# Editing a minibinder against TsaE

The target is the tRNA threonylcarbamoyladenosine biosynthesis protein TsaE, from Planctomycetota.

Target sequence: MNETDTVYEMRDLADTAVWGRRLGCRLRTGSVVALIGPLGSGKTTLVKSIAAGAGVADPREVNSPTFVLVNEYEARRSGEVLHLYHIDAYRLRGHDDLEALGFEEMCERGAVLIEWADRVLELLPQDRLTMRLDPIGEYQRRFVCQAGGARADVLLNGLASDCLRPAEEDGTAR

Starting binder, the first baseline: MMSEEEYRARFRELSRQKRRAQRLARRLKREVAANGNDDSRRQYRAAKEELRSIRRQLRALLASR

In silico complex, binder last:
């Protein structure tokens, strides 16, 4: 098991959009991305960016499935179709609810993005990308990422080498 | 309007049906792998479609909560 905590800081919404699109283009069948953070932390905004990078035709229509619990999209890249499942776990009560949604089948058929994933975290595959989103300003976010296995490592490792420039230490008082 | 007791009873019933369908689908999958023919493949597809139908009902029940 390889536990890696990697921290990214997003200065604004543009940084988040770029980072999310880069993550999205790396999604594959079997990818699981667990998003954890308080209300207003930007989970759904990040999901929209991830969906855009994965190849969803109209990412503006990606909205939190709070009441329907799960939405499915087709993402198209280079002639291939990736099924993308977007789950809001806020209203889930535990293992039985997640199983009833068909979570195992979703993982076999496509990639799964889960908001409020702390509600079901112990039920998710160990090989997942876990992201904690912390608001650190009005449009500033800190993403703390933990890859739990080989699939998640591939998503994050390539991203870490090609992502936004680290916050430089110019003007260190800012 | 569905009571919490009725909801839980429906959830248990559908969950039981799902587990049976899962067991059947797994057995048929093994039969296709071991001795696949048109009949065994047809049975396996039917079992998967039944499982999918039960999952749709479970999702609708969860959403109605």

Every structure here, and every gain, loss or tie, is computed rather than measured.

## Candidate 1

Q: Is L58S worth making?

A: Probably not; binding is predicted to fall. L58, on the binder's second helix, rests against the target's A100. With the smaller, polar serine, the binder has no reliable placement, perhaps because this baseline depends on that hydrophobic contact.

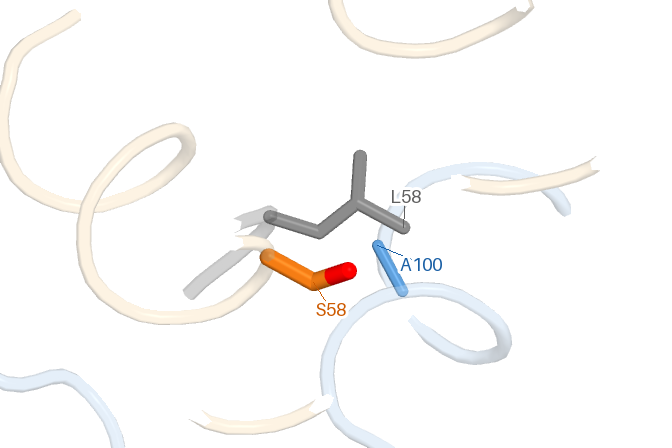
L58S beside the target's A100, with the old side chain gray, the new one orange and target residues blue. Here and below, any dashes link polar atoms that lie close in one sampled model; the description keeps to bonds found in a majority of the models.

## Candidate 2

Q: Does R55Y + R59N + L62F strengthen the binder's hold?

A: No, predicted binding weakens. These second-helix edits replace R55's salt bridge to the target's E105, R59's hydrogen bond to the target's L101 backbone, and L62's packing against the target's L69, D97 and L101. The resulting pose is uncertain, and no single edit can be blamed.

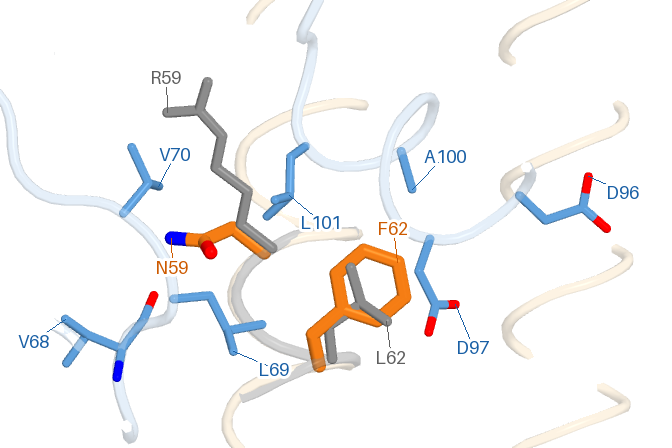
L62F and R59N, overlaid on the earlier pose, near the target's L69, V70, D97 and L101.

## Candidate 3

Q: Is R65Q bad news for binding?

A: Yes, binding is expected to suffer. The binder's last residue, R65, forms a salt bridge with the target's D97, lies against its R93 and hydrogen-bonds with its R91. Neutral glutamine cannot keep the salt bridge, which may explain why no dependable pose emerges.

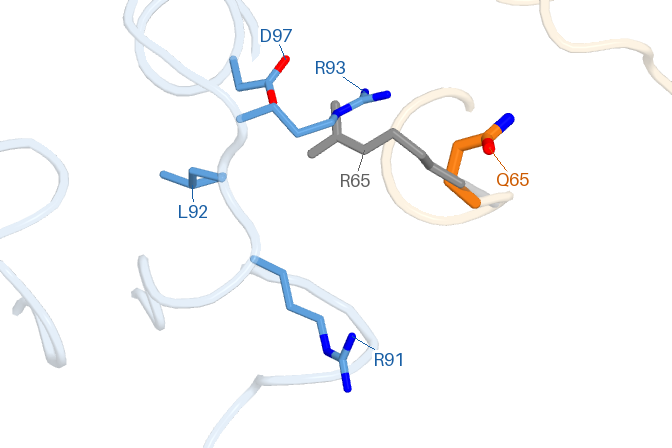
R65Q with the target's R91, R93 and D97.

## Candidate 4

Q: Is F11M + R52V + R65N an upgrade?

A: No, a predicted downgrade. F11, on the first helix, covers the target's D96 and A100, while R52, on the second, pairs with the target's E105. An aromatic ring and two salt-bridging arginines go at once, and the binder's position becomes unclear.

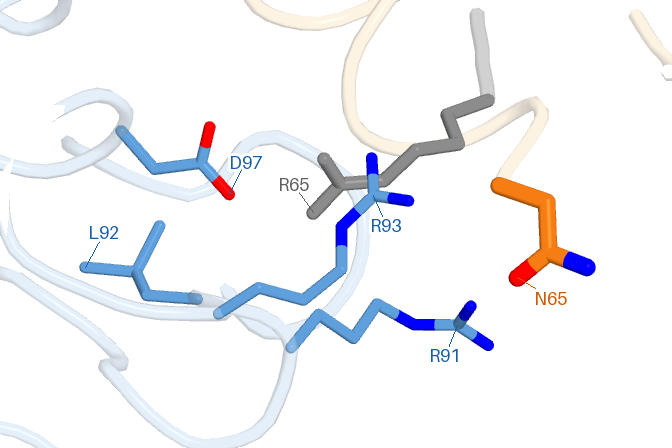
R65N with the target's R91, R93 and D97.

## Candidate 5

Q: Would R55Q + L62F + A63G pay off?

A: Probably not; a drop in binding is predicted, with no trustworthy pose. Glutamine gives up R55's charge pairing with the target's E105, phenylalanine may crowd the target's L69, and glycine could loosen the helix end. These possibilities cannot be separated.

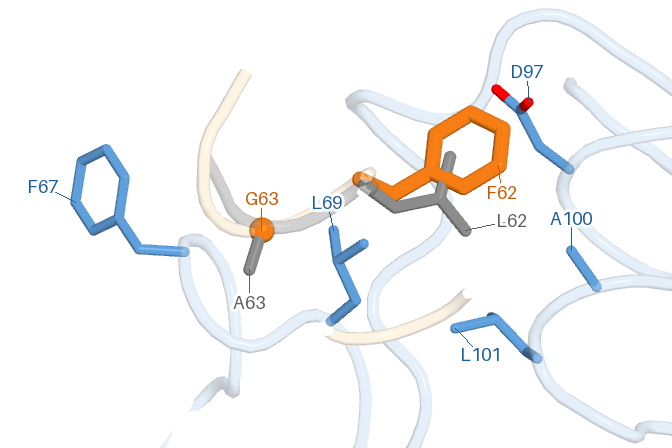
L62F and A63G, overlaid on the earlier pose, near the target's F67, L69, D97 and L101.

## Candidate 6

Q: Does R26H + R55F + L62I tighten the grip?

A: Yes, predicted binding strengthens greatly, and this becomes the baseline. F55 trades a salt bridge for broad packing across the target's A100, L101, G102 and E105. Glycine has no side chain, so a flat ring can plausibly lie close there.

I62 keeps contact with the target's L69 and D97, and the binder's A63 now also settles against that leucine. Binder position 26 makes no lasting contact before or after. The ring is a tempting explanation, but the three edits share the credit.

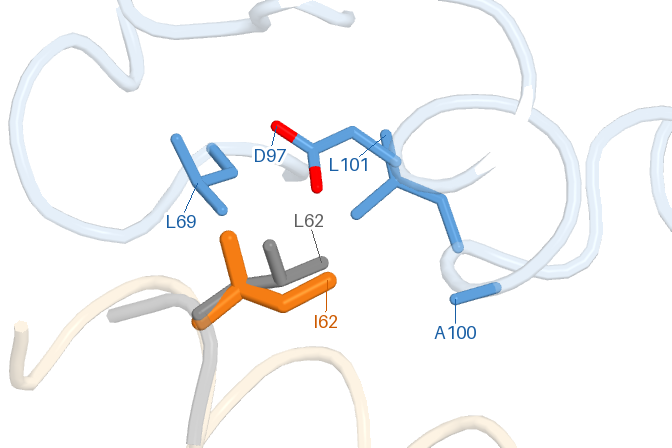
L62I among the target's L69, D97, A100 and L101.

## Candidate 7

Q: Does R65N spell trouble?

A: Yes, modelled binding suffers badly. Short, neutral asparagine only grazes the target's R93, losing the salt bridge to D97 and the hydrogen bonds to R91. Together with R65Q, this suggests that arginine's reach and charge anchor the binder's tail.

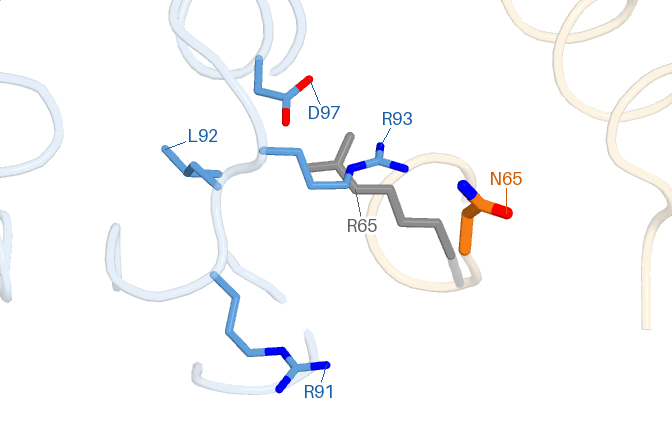
R65N beside the target's R91, R93 and D97.

## Candidate 8

Q: Is K18V + L58F + R59V a step up?

A: No, a large predicted step down, with no convincing pose. Valine removes the salt bridge from first-helix K18 to the target's E99. Position 58 gains bulk beside the target's A100, and position 59 loses its side-chain hydrogen bond. Both valines also suit helices poorly, so several causes are possible.

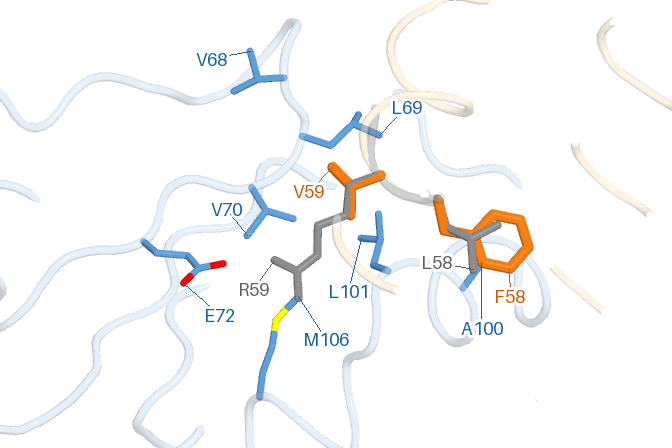
R59V and L58F, overlaid on the earlier pose, near the target's V70, A100 and L101.

## Candidate 9

Q: Is S3T + K18R + F55Y worth a try?

A: Probably not; binding is predicted to fall steeply, and the pose is unresolved. S3, near the binder's N-terminus, has no stable contact, and K18R keeps the charge facing the target's E99. Tyrosine's hydroxyl may fit poorly where F55 meets the target's L101 and G102, though that edit is not isolated.

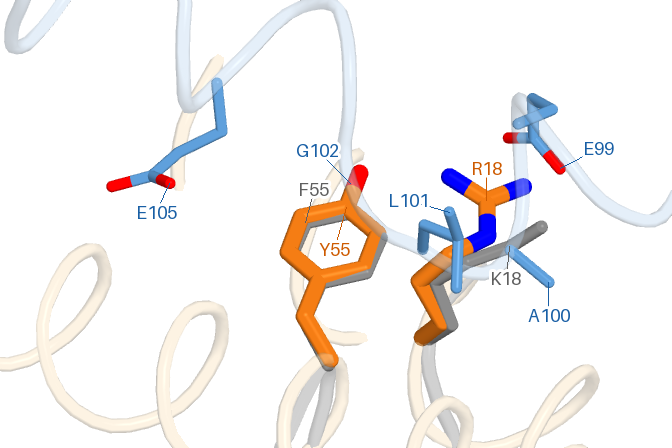
F55Y and K18R, overlaid on the earlier pose, near the target's E99, L101, G102 and E105.

## Candidate 10

Q: Does A63N help the binder hold on?

A: No, computed binding gets much weaker. Asparagine, near the second helix's end, adds hydrogen bonds to the target's F67 backbone and R91, but loses alanine's packing on the target's L69. The new bonds may not repay the cost of stripping water from a polar amide.

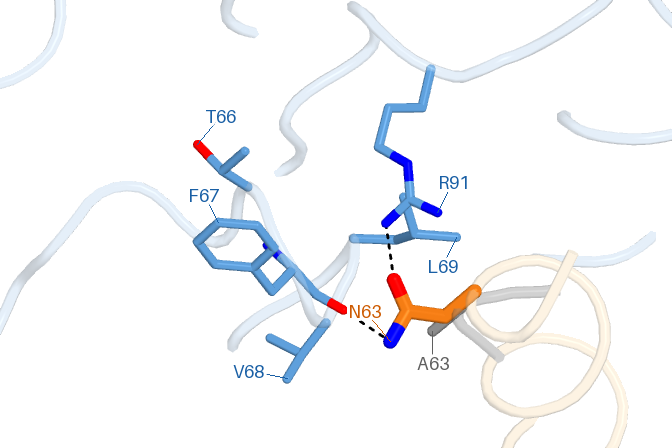
A63N near the target's F67, L69 and R91.

## Candidate 11

Q: Is Q22K bad for binding?

A: No, the prediction is neutral, so the baseline stays. Q22, on the first helix, has no persistent contact, whereas lysine forms salt bridges with the target's E104 and E105. Meanwhile, the binder's R52 loses its bridge to that same E105, so the changes may cancel.

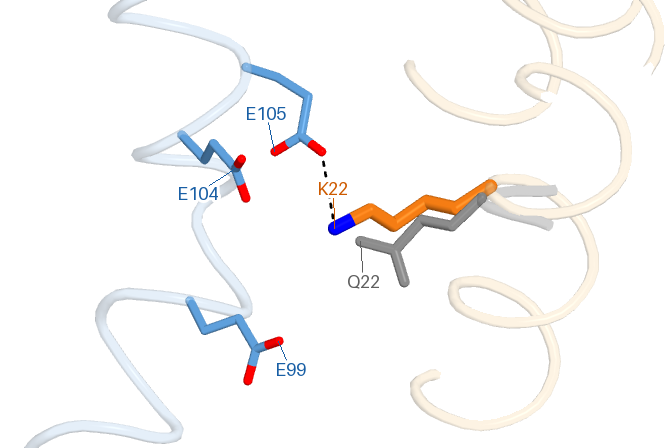
Q22K with the target's E99, E104 and E105.

## Candidate 12

Q: Is L58S an upgrade on the current baseline?

A: Yes, a predicted upgrade, and it is kept. Serine still touches the target's A100, although the binder's F55 no longer does. The contacts don't explain the gain. This same edit hurt the starting design, so its effect apparently depends on the rest of the binder, perhaps its new neighbors F55 and I62.

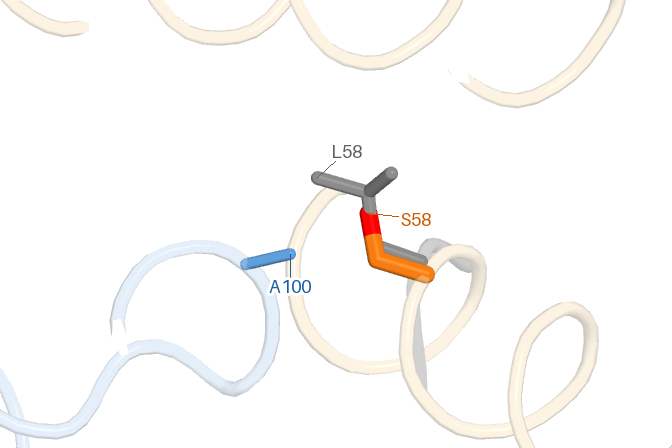
L58S against the target's A100.

## Candidate 13

Q: Is K18R + R52F + A60V worthwhile?

A: Probably, yes. A gain in binding is predicted, and all three carry forward. F52 keeps R52's packing on the target's E105 and R109, giving up pairing with the glutamate but removing a like charge beside the arginine. R18 lies along the target's E99 and A100 in place of K18's salt bridge. Binder position 60 still makes no regular contact.

Elsewhere, the binder's R59 shifts toward the target's V68, L69 and V70, and its K48 loses a bridge to the target's E108. Relieved repulsion may help, but no edit is tested alone.

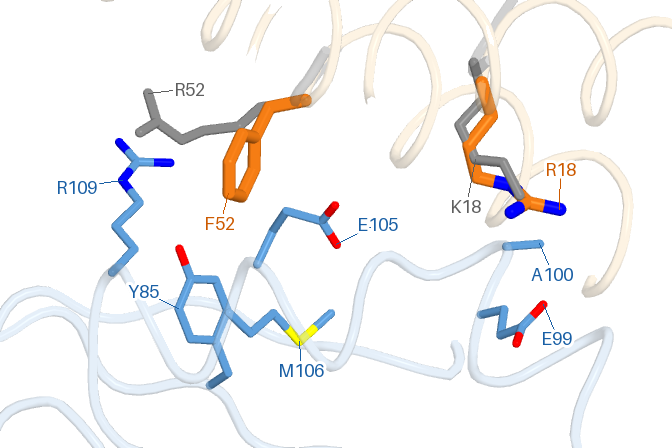
R52F and K18R with the target's Y85, E99, A100, E105 and R109.

## Candidate 14

Q: Does L51F + F55K + A63E firm up the interface?

A: No, predicted binding weakens sharply, leaving no credible pose. L51 rests on the target's E105, where a ring needs more room. The other two edits put charges where the binder had nonpolar contacts with the target's L101 and L69. Any of these could contribute.

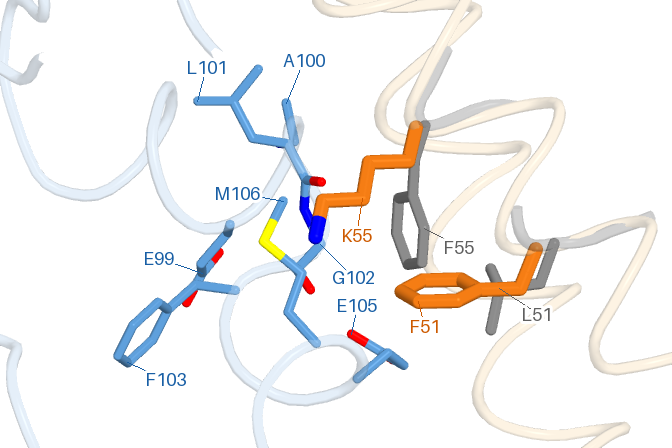
F55K and L51F, overlaid on the earlier pose, near the target's L101, G102 and E105.

## Candidate 15

Q: Is R59A bad news?

A: No, good news: predicted binding rises, giving a new baseline. R59 stretches across the target's V68, L69, V70 and L101 and hydrogen-bonds to the V70 backbone. Alanine only brushes this patch, while the binder's R18 gains a salt bridge with the target's E99. Possibly a small, helix-friendly residue costs less here than a flexible charge held against hydrophobic groups.

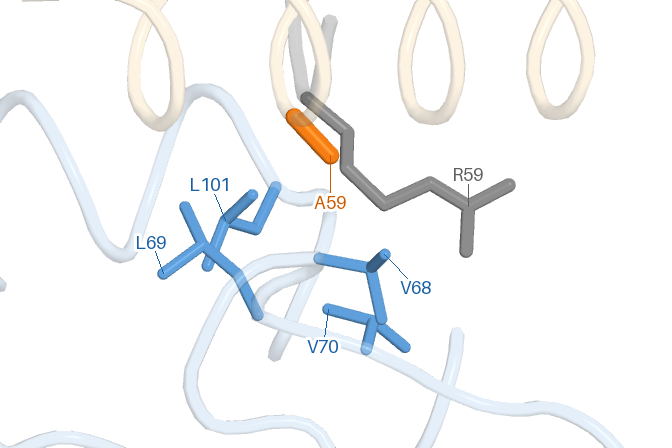
R59A facing the target's V68, L69, V70 and L101.

## Candidate 16

Q: Is F55L an improvement?

A: No, a computed downgrade, so F55 stays. Leucine touches the same target residues, L101, G102 and E105. Contacts alone don't explain the loss, though a flat ring may cover this surface more fully.

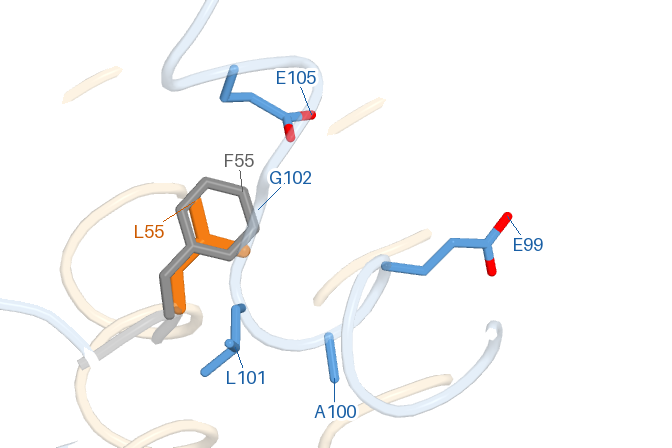
F55L against the target's L101, G102 and E105.

## What this target wants

The best design is candidate 15, carrying K18R + R26H + R52F + R55F + L58S + R59A + A60V + L62I. It has a confidently modelled interface and is predicted to bind far better than the start.

Final sequence: MMSEEEYRARFRELSRQRRRAQRLAHRLKREVAANGNDDSRRQYRAAKEELFSIFRQSAVLIASR

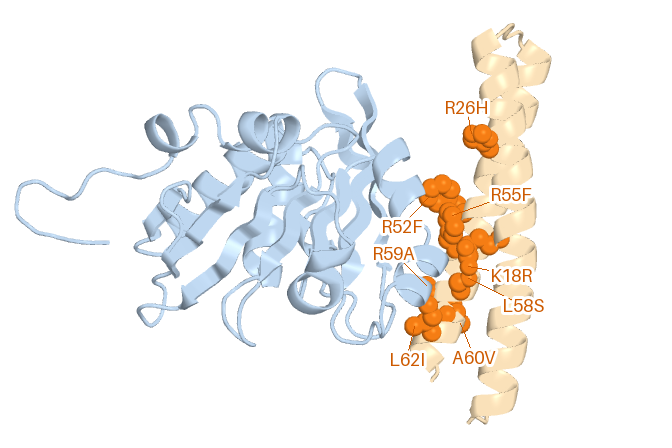
The final complex, with the target pale blue, the binder pale orange and side chains changed from the start as orange spheres.

The predictions favor nonpolar packing along the binder's second helix. Phenylalanine at 55 covers the target's L101, G102 and E105, and F52 meets its Y85, E105 and R109. The binder's I62 and A63 sit against the target's L69. Alanine is preferred at 59, and serine at 58 helps only on the later baseline.

They also favor keeping arginine at 65, paired with the target's D97. On the binder's first helix, F11 covers the target's D96 and A100 and R18 pairs with its E99, though neither is tested alone.

The predictions argue against neutral amides at 65, asparagine at 63 and leucine at 55. Phenylalanine at 62 and polar or charged replacements at 55 appear only in losing combinations, so those warnings are less certain. Extra hydrogen bonds or salt bridges do not by themselves guarantee better predicted binding.